# A minibinder on the strands and helix of a DUF3124 protein

The surface covered by this 86-residue minibinder lay on the DUF3124 domain-containing protein of Oceanihabitans sediminis. It took in strands bearing aromatic side chains, loops carrying lysine and arginine, and a helical stretch of leucines and lysines. The binder faced it with four strands and a helix.

Target sequence: MKKVFFILFSFLLVFACDDKTKQENLPSTNLQSVKLKKKLSDSLLTGSTYLSVYSQVYSTTEHKTNDLTATVSIRNLNKRDTVYVTKANYFDTKGDLVKSYIKEPIFVKPLQTIEIIIDEKDATGGTGAKFVFDWSAAKNVQAPYFEAIMVTTYGQQGLSFTTQGIPITE

Starting binder: DEGISFEFEKEDEFTDDDGNQVYLIRITQTKNGREVIVLAEVTRFKDDPNDRKIILLIVDEKNIDLKKLAKGLLLFLSQEFGFPLN

Predicted complex (target, then binder):
């Protein structure tokens, strides 16, 4: 039952609305709160990563493009440590926001891959689209790795290629 | 009336290479109908199951009542996983 405490806490919240079931407190709360606060949030670093994405590529002329399926992957390279992604925003060639794929923070478990698929029919990004990811990791934890693979089967031969994320410094 | 409420959910878990259990907990604060998300990673050490390491990710620090969050989290950990309330 992965939500047993959720049910119990929701039950307590209901009673807290009625009868103050949330009156429990920590012993020596001021000292424990300060110690816990430092331990809870210590050493988290933040960063941003730019990942080139092609929803289209030019083919034979500057007037002809082929549509691509893009698979964007968020990869935790760490064998032991979790990393966090707090935003994933997709922008078109002009730099306008097309869609926010991650708006609330998520976990990425050790060696987990999370995928975002930009369908072949979604050509809104154009030839110079990109993701900007915001992420967090503890000190001495390796940043998440971001990769896109673009694929099409147009013509007599398929086309596929990859791009890799580049840190945004500032 | 209520002001602030918290919701705690074990969203996932895994065992690390050292045999420690890691709990991934989503914390939702609701204040005046607005939700703010905090993530907690809690490690239970194999060799000392009463000890723990807690990492919090707080994006919107200004809008979180950290004291109440910490109190609620320690209660949640005690009730769901048997951690001490220290």
């Amino acid at each position: 039952m992965k939500k047993v405490f959720f049910i119990l806490f929701s039950f307590l919240l209901v009673f807290a609305c009625d009868d103050k079931t949330k009156q429990e407190n920590l012993p020596s709360t001021n000292l424990q709160s300060v110690k816990l606060k430092k331990k809870l949030s210590d050493s988290l670093l933040t960063g941003s990563t730019y990942l080139s994405v092609y929803s289209q590529v030019y083919s034979t002329t500057e007037h002809k493009t082929n549509d691509l399926t893009a698979t964007v992957s968020i990869r935790n390279l760490n064998k032991r440590d979790t990393v966090y992604v707090t935003k994933a925003n997709y922008f078109d060639t002009k730099g306008d926001l097309v869609k926010s794929y991650i708006k609330e923070p998520i976990f990425v478990k050790p060696l987990q891959t999370i995928e975002i698929i930009i369908d072949e029919k979604d050509a809104t990004g154009g030839t110079g689209a990109k993701f900007v990811f915001d992420w967090s990791a503890a000190k001495n934890v390796q940043a998440p790795y971001f990769e896109a693979i673009m694929v099409t089967t147009y013509g007599q031969q398929g086309l596929s290629f990859t791009t890799q994320g580049i840190p945004i410094t500032e | 009336d209520e002001g602030i409420s918290f919701e705690f959910e074990k969203e996932d878990e895994f065992t690390d290479d050292d045999g420690n259990q890691v709990y991934l907990i989503r914390i939702t604060q609701t204040k005046n109908g607005r939700e703010v998300i905090v993530l907690a990673e809690v490690t239970r050490f194999k060799d000392d199951p009463n000890d723990r390491k807690i990492i919090l990710l707080i994006v919107d620090e200004k809008n979180i009542d950290l004291k109440k969050l910490a109190k609620g989290l320690l209660l949640f950990l005690s009730q769901e996983f048997g951690f001490p309330l220290n």

Every structure and outcome described here was computed, and none was measured. Each mutant was made from, and compared with, the best design so far, called the parent sequence. The binder's pose shifted in every mutant, so contacts could change far from a mutation. Residues belong to the binder unless marked as the target's.

## The binder's helix and sheet

The first mutant combined S5T in the first strand with E80I in the helix. Neither Ser5 nor Glu80 had a lasting contact with the target. Predicted affinity was about the same. Thr5 found no partner and Ile80 only grazed target Asp19, suggesting that both sites were peripheral.

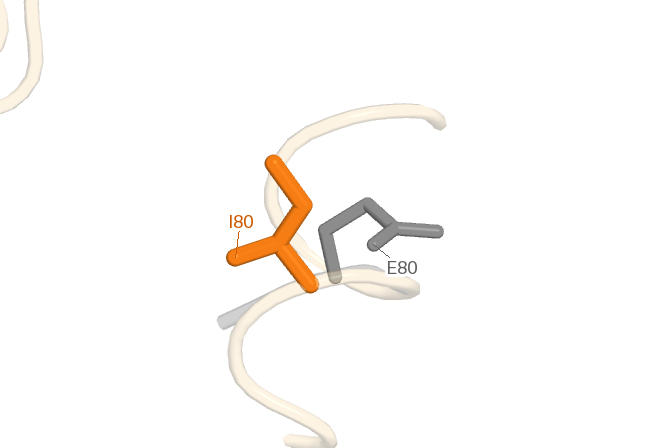
E80I is shown with the old binder laid onto the new pose, the old side chain gray and the new one orange; target residues, blue in close-ups, are too distant to be drawn. Only one of the repeated predictions is pictured each time, with dashes for its possible hydrogen bonds; only those that persist from model to model count as bonds in the text.

Next came I55R and E80D. Ile55, in the fourth strand, rested against target Leu44, while Glu80 was free. The modelled interaction hardly changed. Arg55 kept target Leu44 and reached target Ala138, and Asp80 stayed clear. Arginine's long hydrocarbon stem probably stood in for isoleucine.

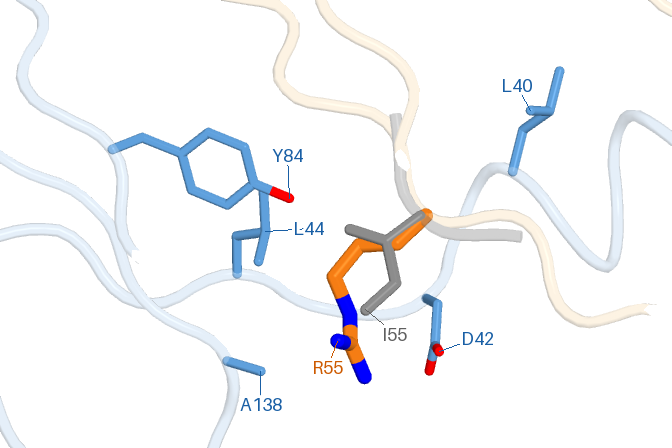
I55R is shown with target Leu40, Asp42, Leu44, Tyr84 and Ala138.

K67E and A70I both altered the helix, where Lys67 brushed target Thr29, Asn30 and Ser33, and Ala70 lay against target Leu36. This mutant was a better predicted binder and became the parent sequence. Glu67 had no regular partner, while Ile70 still met target Leu36. A larger hydrophobic group may have covered that leucine better, or the charge reversal may have suited the lysine-rich target helix.

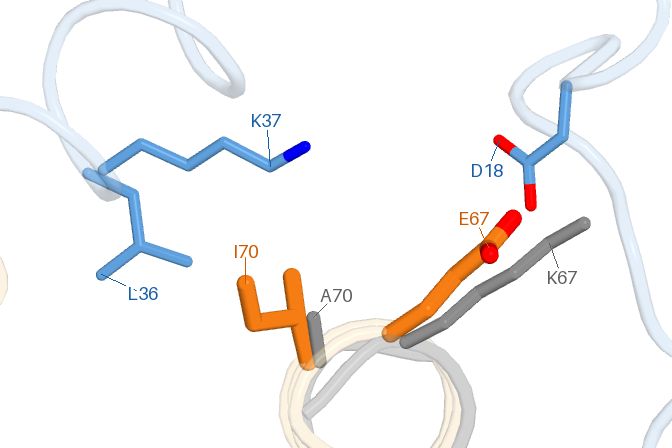
K67E and A70I are shown with target Asp18, Leu36 and Lys37, the old binder overlaid on the new pose.

K53V and N86Q replaced Lys53 of the fourth strand, which skimmed target Lys39, and the terminal Asn86, which skimmed target Gln32. The modelled interaction got weaker. Val53 lightly touched target Lys37, as Gln86 did target Pro27, Ser28 and Thr29. Such faint contacts did not explain the loss.

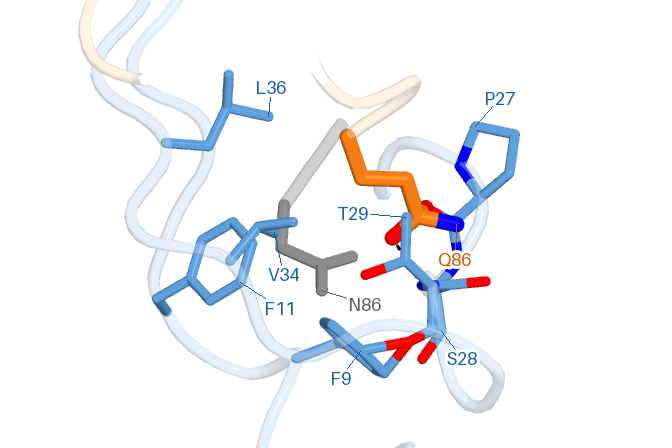
N86Q is shown with target residues including Pro27, Ser28 and Thr29.

## Around target Tyr84 and the binder's fourth strand

E41D and L57V shortened side chains on the third and fourth strands. Glu41 had hydrogen-bonded to target Thr82 and Tyr84, and Leu57 had pressed on target Leu44, Tyr84 and Pro105. Predicted affinity was higher, and both mutations were carried forward. Asp41 kept the bond to the tyrosine and also lay against it, as did Val57 and now Ile55, while Val59 gained target Pro105. Shorter side chains may have let the sheet settle around the ring, though neither mutation was tested alone.

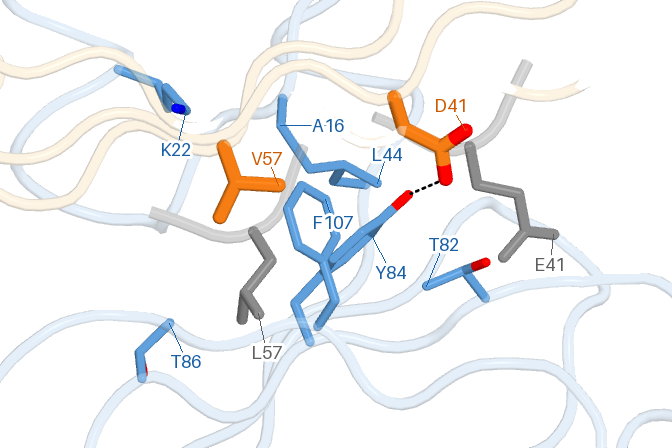
L57V and E41D are shown with target residues including Leu44, Thr82, Tyr84 and Thr86.

V57L restored the leucine, together with I58Q in the following loop. Val57 sat on target Tyr84, and Ile58 had no consistent contact. The result was a far poorer predicted binder. Leu57 touched target Leu44 and Tyr84, but Ile55 lost that tyrosine and Val59 lost target Thr86. The longer side chain perhaps held its neighbours away, although Gln58, still without a partner, could have disturbed the binder itself.

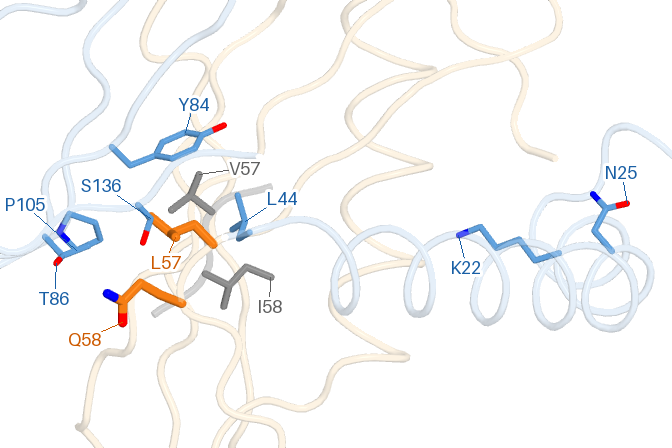
V57L and I58Q are shown with target residues including Leu44, Tyr84, Thr86 and Pro105.

R26Q was paired with I55S. Arg26, in the second strand, formed a salt bridge with target Glu104 and a hydrogen bond to the backbone of target Pro105; Ile55 covered target Leu44 and Tyr84. Predicted affinity was much lower. Gln26 merely grazed target Phe107, and Ser55 target Ser41. Losing the charge pair, the hydrophobic cover or both probably outweighed the contacts gained elsewhere.

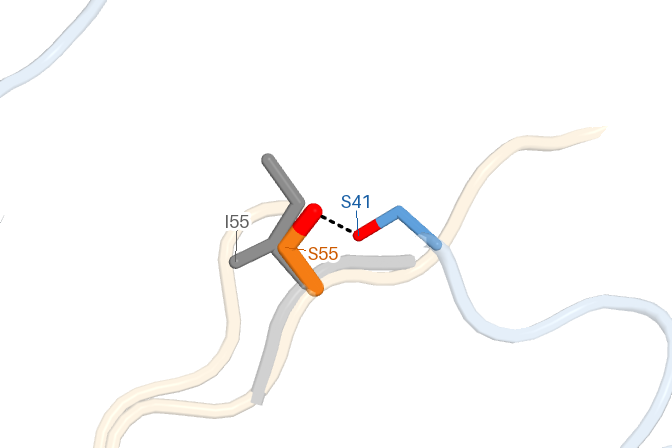
I55S is shown with target Ser41, the old binder overlaid on the new pose.

I54F and I70T followed. In the parent sequence, Ile54 of the fourth strand leaned on target Leu13 and shared a backbone hydrogen bond with target Val14, while Ile70 now only brushed target Leu13. The modelled interaction stayed about level. Phe54 made glancing contact with target Lys39 and Leu40, and Thr70 made nothing lasting. The old contacts apparently contributed little in that pose.

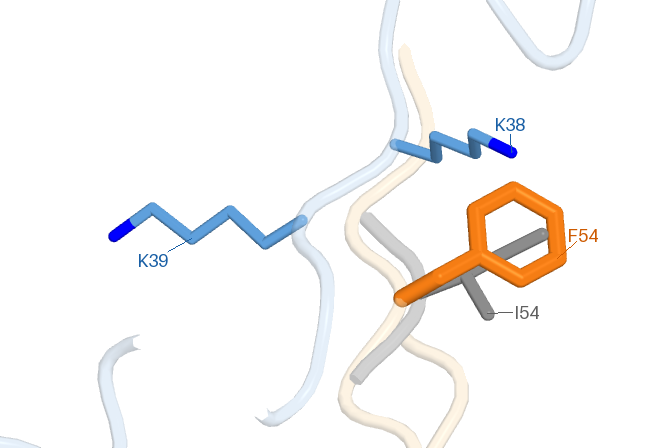
I54F is shown with target Lys38 and Lys39, the old binder overlaid on the new pose.

## Target Lys109 and the neighbouring strands

L24E came with L85F. Leu24, in the second strand, nestled among target Thr82, Phe107 and Lys109, whereas Leu85 in the tail had no partner. The modelled interaction got much weaker. Glu24 hydrogen-bonded to target Thr82 and kept the phenylalanine but lost the lysine; Phe85 remained free. One hydrogen bond was probably poor compensation for partly burying a charge.

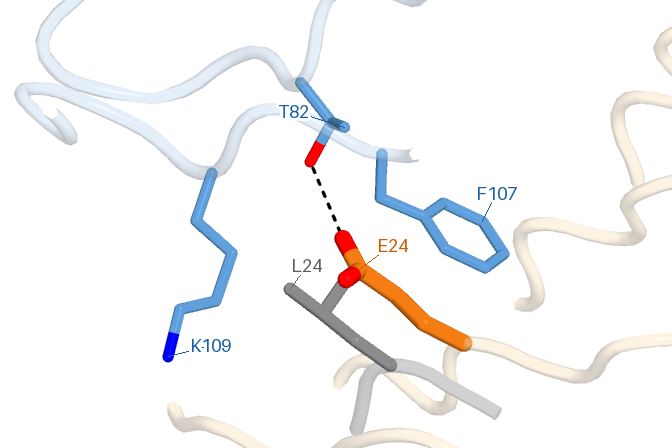
L24E is shown with target Thr82, Phe107 and Lys109.

F14Y and N50G changed Phe14, a first-strand residue lying on target Lys109 and Pro110, and Asn50, a loop residue without a partner. Predicted affinity barely moved. Tyr14 kept both contacts and added a hydrogen bond to target Thr82, while Gly50 stayed clear. The new bond may simply have replaced one to water.

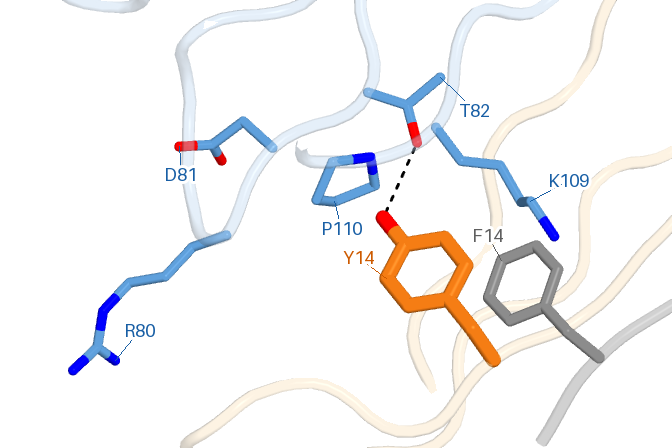
F14Y is shown with target Arg80, Asp81, Thr82, Lys109 and Pro110.

L24W and D51N replaced the leucine among target Thr82, Phe107 and Lys109 and a loop aspartate that then had no stable contact. This was a poorer predicted binder. Trp24 retained the leucine's partners and Asn51 found none, but Asp12 no longer packed against target Lys109, nor Phe14 against target Pro110. The bulky ring may have nudged the first strand away.

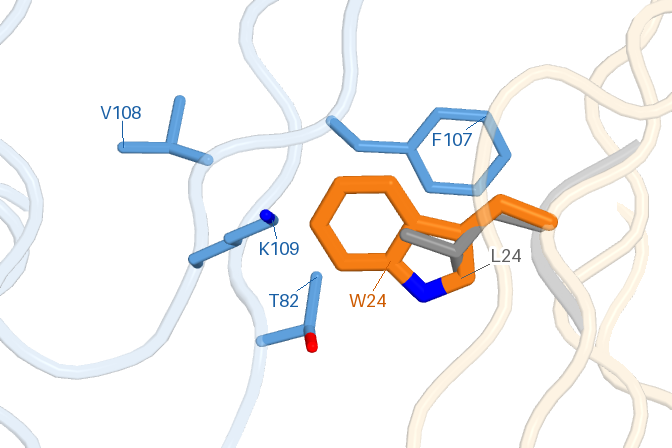
L24W is shown with target Thr82, Phe107, Val108 and Lys109, the old binder overlaid on the new pose.

R52F and V57F put phenylalanines in place of Arg52, a loop residue grazing target Phe11 and Leu12, and Val57, on target Tyr84. Predicted affinity fell far below that of the parent sequence. Phe52 had no partner. Phe57 spread across target Leu44, Tyr84, Thr86, Pro105 and Ser136, yet Leu24, Asp41 and Val59 each lost some packing. As with leucine, extra bulk at position 57 seemed to cost contacts elsewhere.

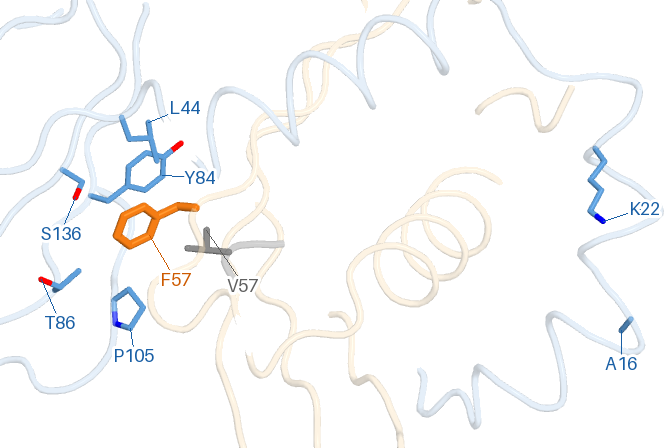
V57F is shown with target residues including Leu44, Tyr84, Thr86, Pro105 and Ser136.

## Along the target's Arg80 loop

F14Y returned alongside D17E. Phe14 lay on target Lys109 and Pro110, and the loop residue Asp17 on target Arg80. The mutant was a comparable predicted binder. Tyr14 kept the proline contact and hydrogen-bonded to target Thr82 and the backbone of target Arg80, while Glu17 added a salt bridge to that arginine. Competition from water may have left these polar bonds worth little.

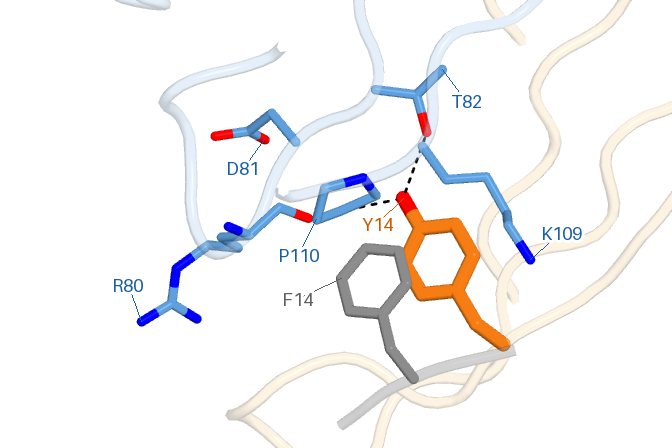
F14Y is shown beside target Arg80, Asp81, Thr82, Lys109 and Pro110.

L24K and E61H changed the leucine facing target Thr82, Phe107 and Lys109 and a loop glutamate with no partner. A much weaker modelled interaction resulted. Lys24 hydrogen-bonded to target Thr82 and kept the phenylalanine but not the lysine, and His61 stayed free. Asp12 and Phe14 also lost their packing. Repulsion from target Lys109 was a plausible cause, along with the cost of burying a charge.

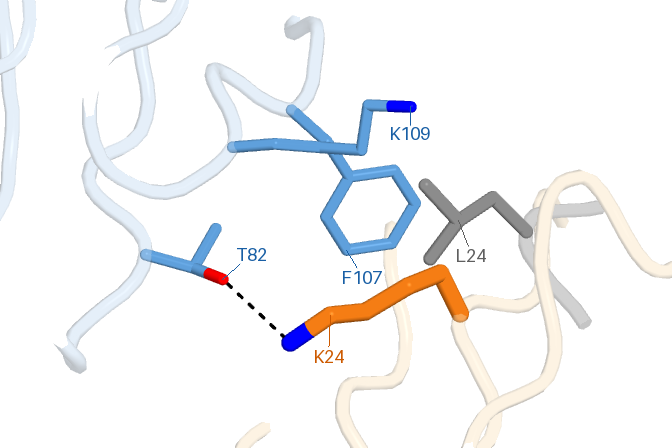
L24K is shown with target Thr82, Phe107 and Lys109.

D17E was then combined with R52P. Asp17 rested on target Arg80, and Arg52 lightly touched target Phe11 and Leu12. The modelled interaction got stronger, and this mutant became the parent sequence. Glu17 lay against target Lys79 and formed a salt bridge with target Arg80. The Pro52 backbone hydrogen-bonded to target Lys39, which also paired with Asp51, while Ile70 gained target Lys37 and Leu74 gained target Leu36. Since D17E had made little difference beside F14Y, proline may have helped by stiffening its loop, but it was never tested alone.

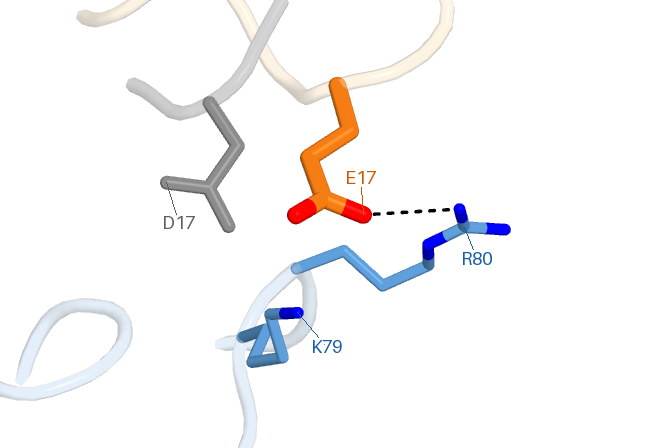
D17E is shown with target Lys79 and Arg80.

## The whole interface

That last mutant was the best design overall, and a far better predicted binder than the start. It carried D17E, E41D, R52P, L57V, K67E and A70I.

Final binder: DEGISFEFEKEDEFTDEDGNQVYLIRITQTKNGREVIVLADVTRFKDDPNDPKIILVIVDEKNIDLEKLIKGLLLFLSQEFGFPLN

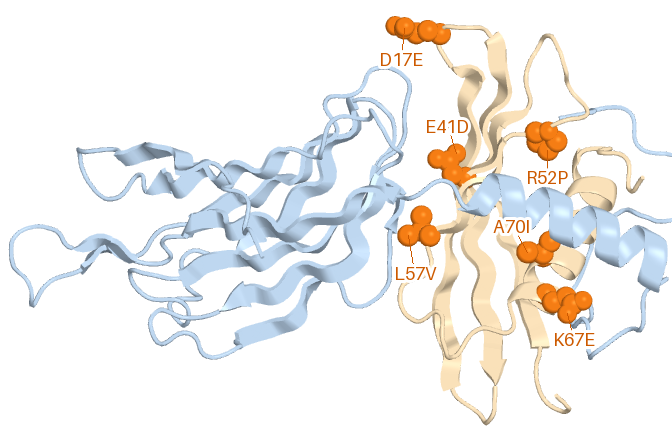
The final complex is shown with the target pale blue, the binder pale orange and the side chains that differ from the start as orange spheres.

The predictions favored a hydrophobic centre of modestly sized side chains. Leu24 and Leu39 covered target Phe107, Ile55 and Val57 met target Tyr84 beside a hydrogen-bonding Asp41, and Ile54, Leu56, Ile70 and Leu74 covered the patch formed by target Leu36 and Leu40. Around this centre, the favored design set acidic residues against basic ones: Asp12 at target Lys109, Glu17 and Asp18 at target Arg80, and Asp51, next to Pro52, at target Lys35 and Lys39. Arg26 held the backbone of target Pro105.

Because mutations came in pairs, lessons about single positions remained inferences. With that caution, the predictions argued against a charge or a bulky ring at position 24, against side chains larger than valine at 57, and against giving up Arg26 and Ile55 together for shorter polar residues.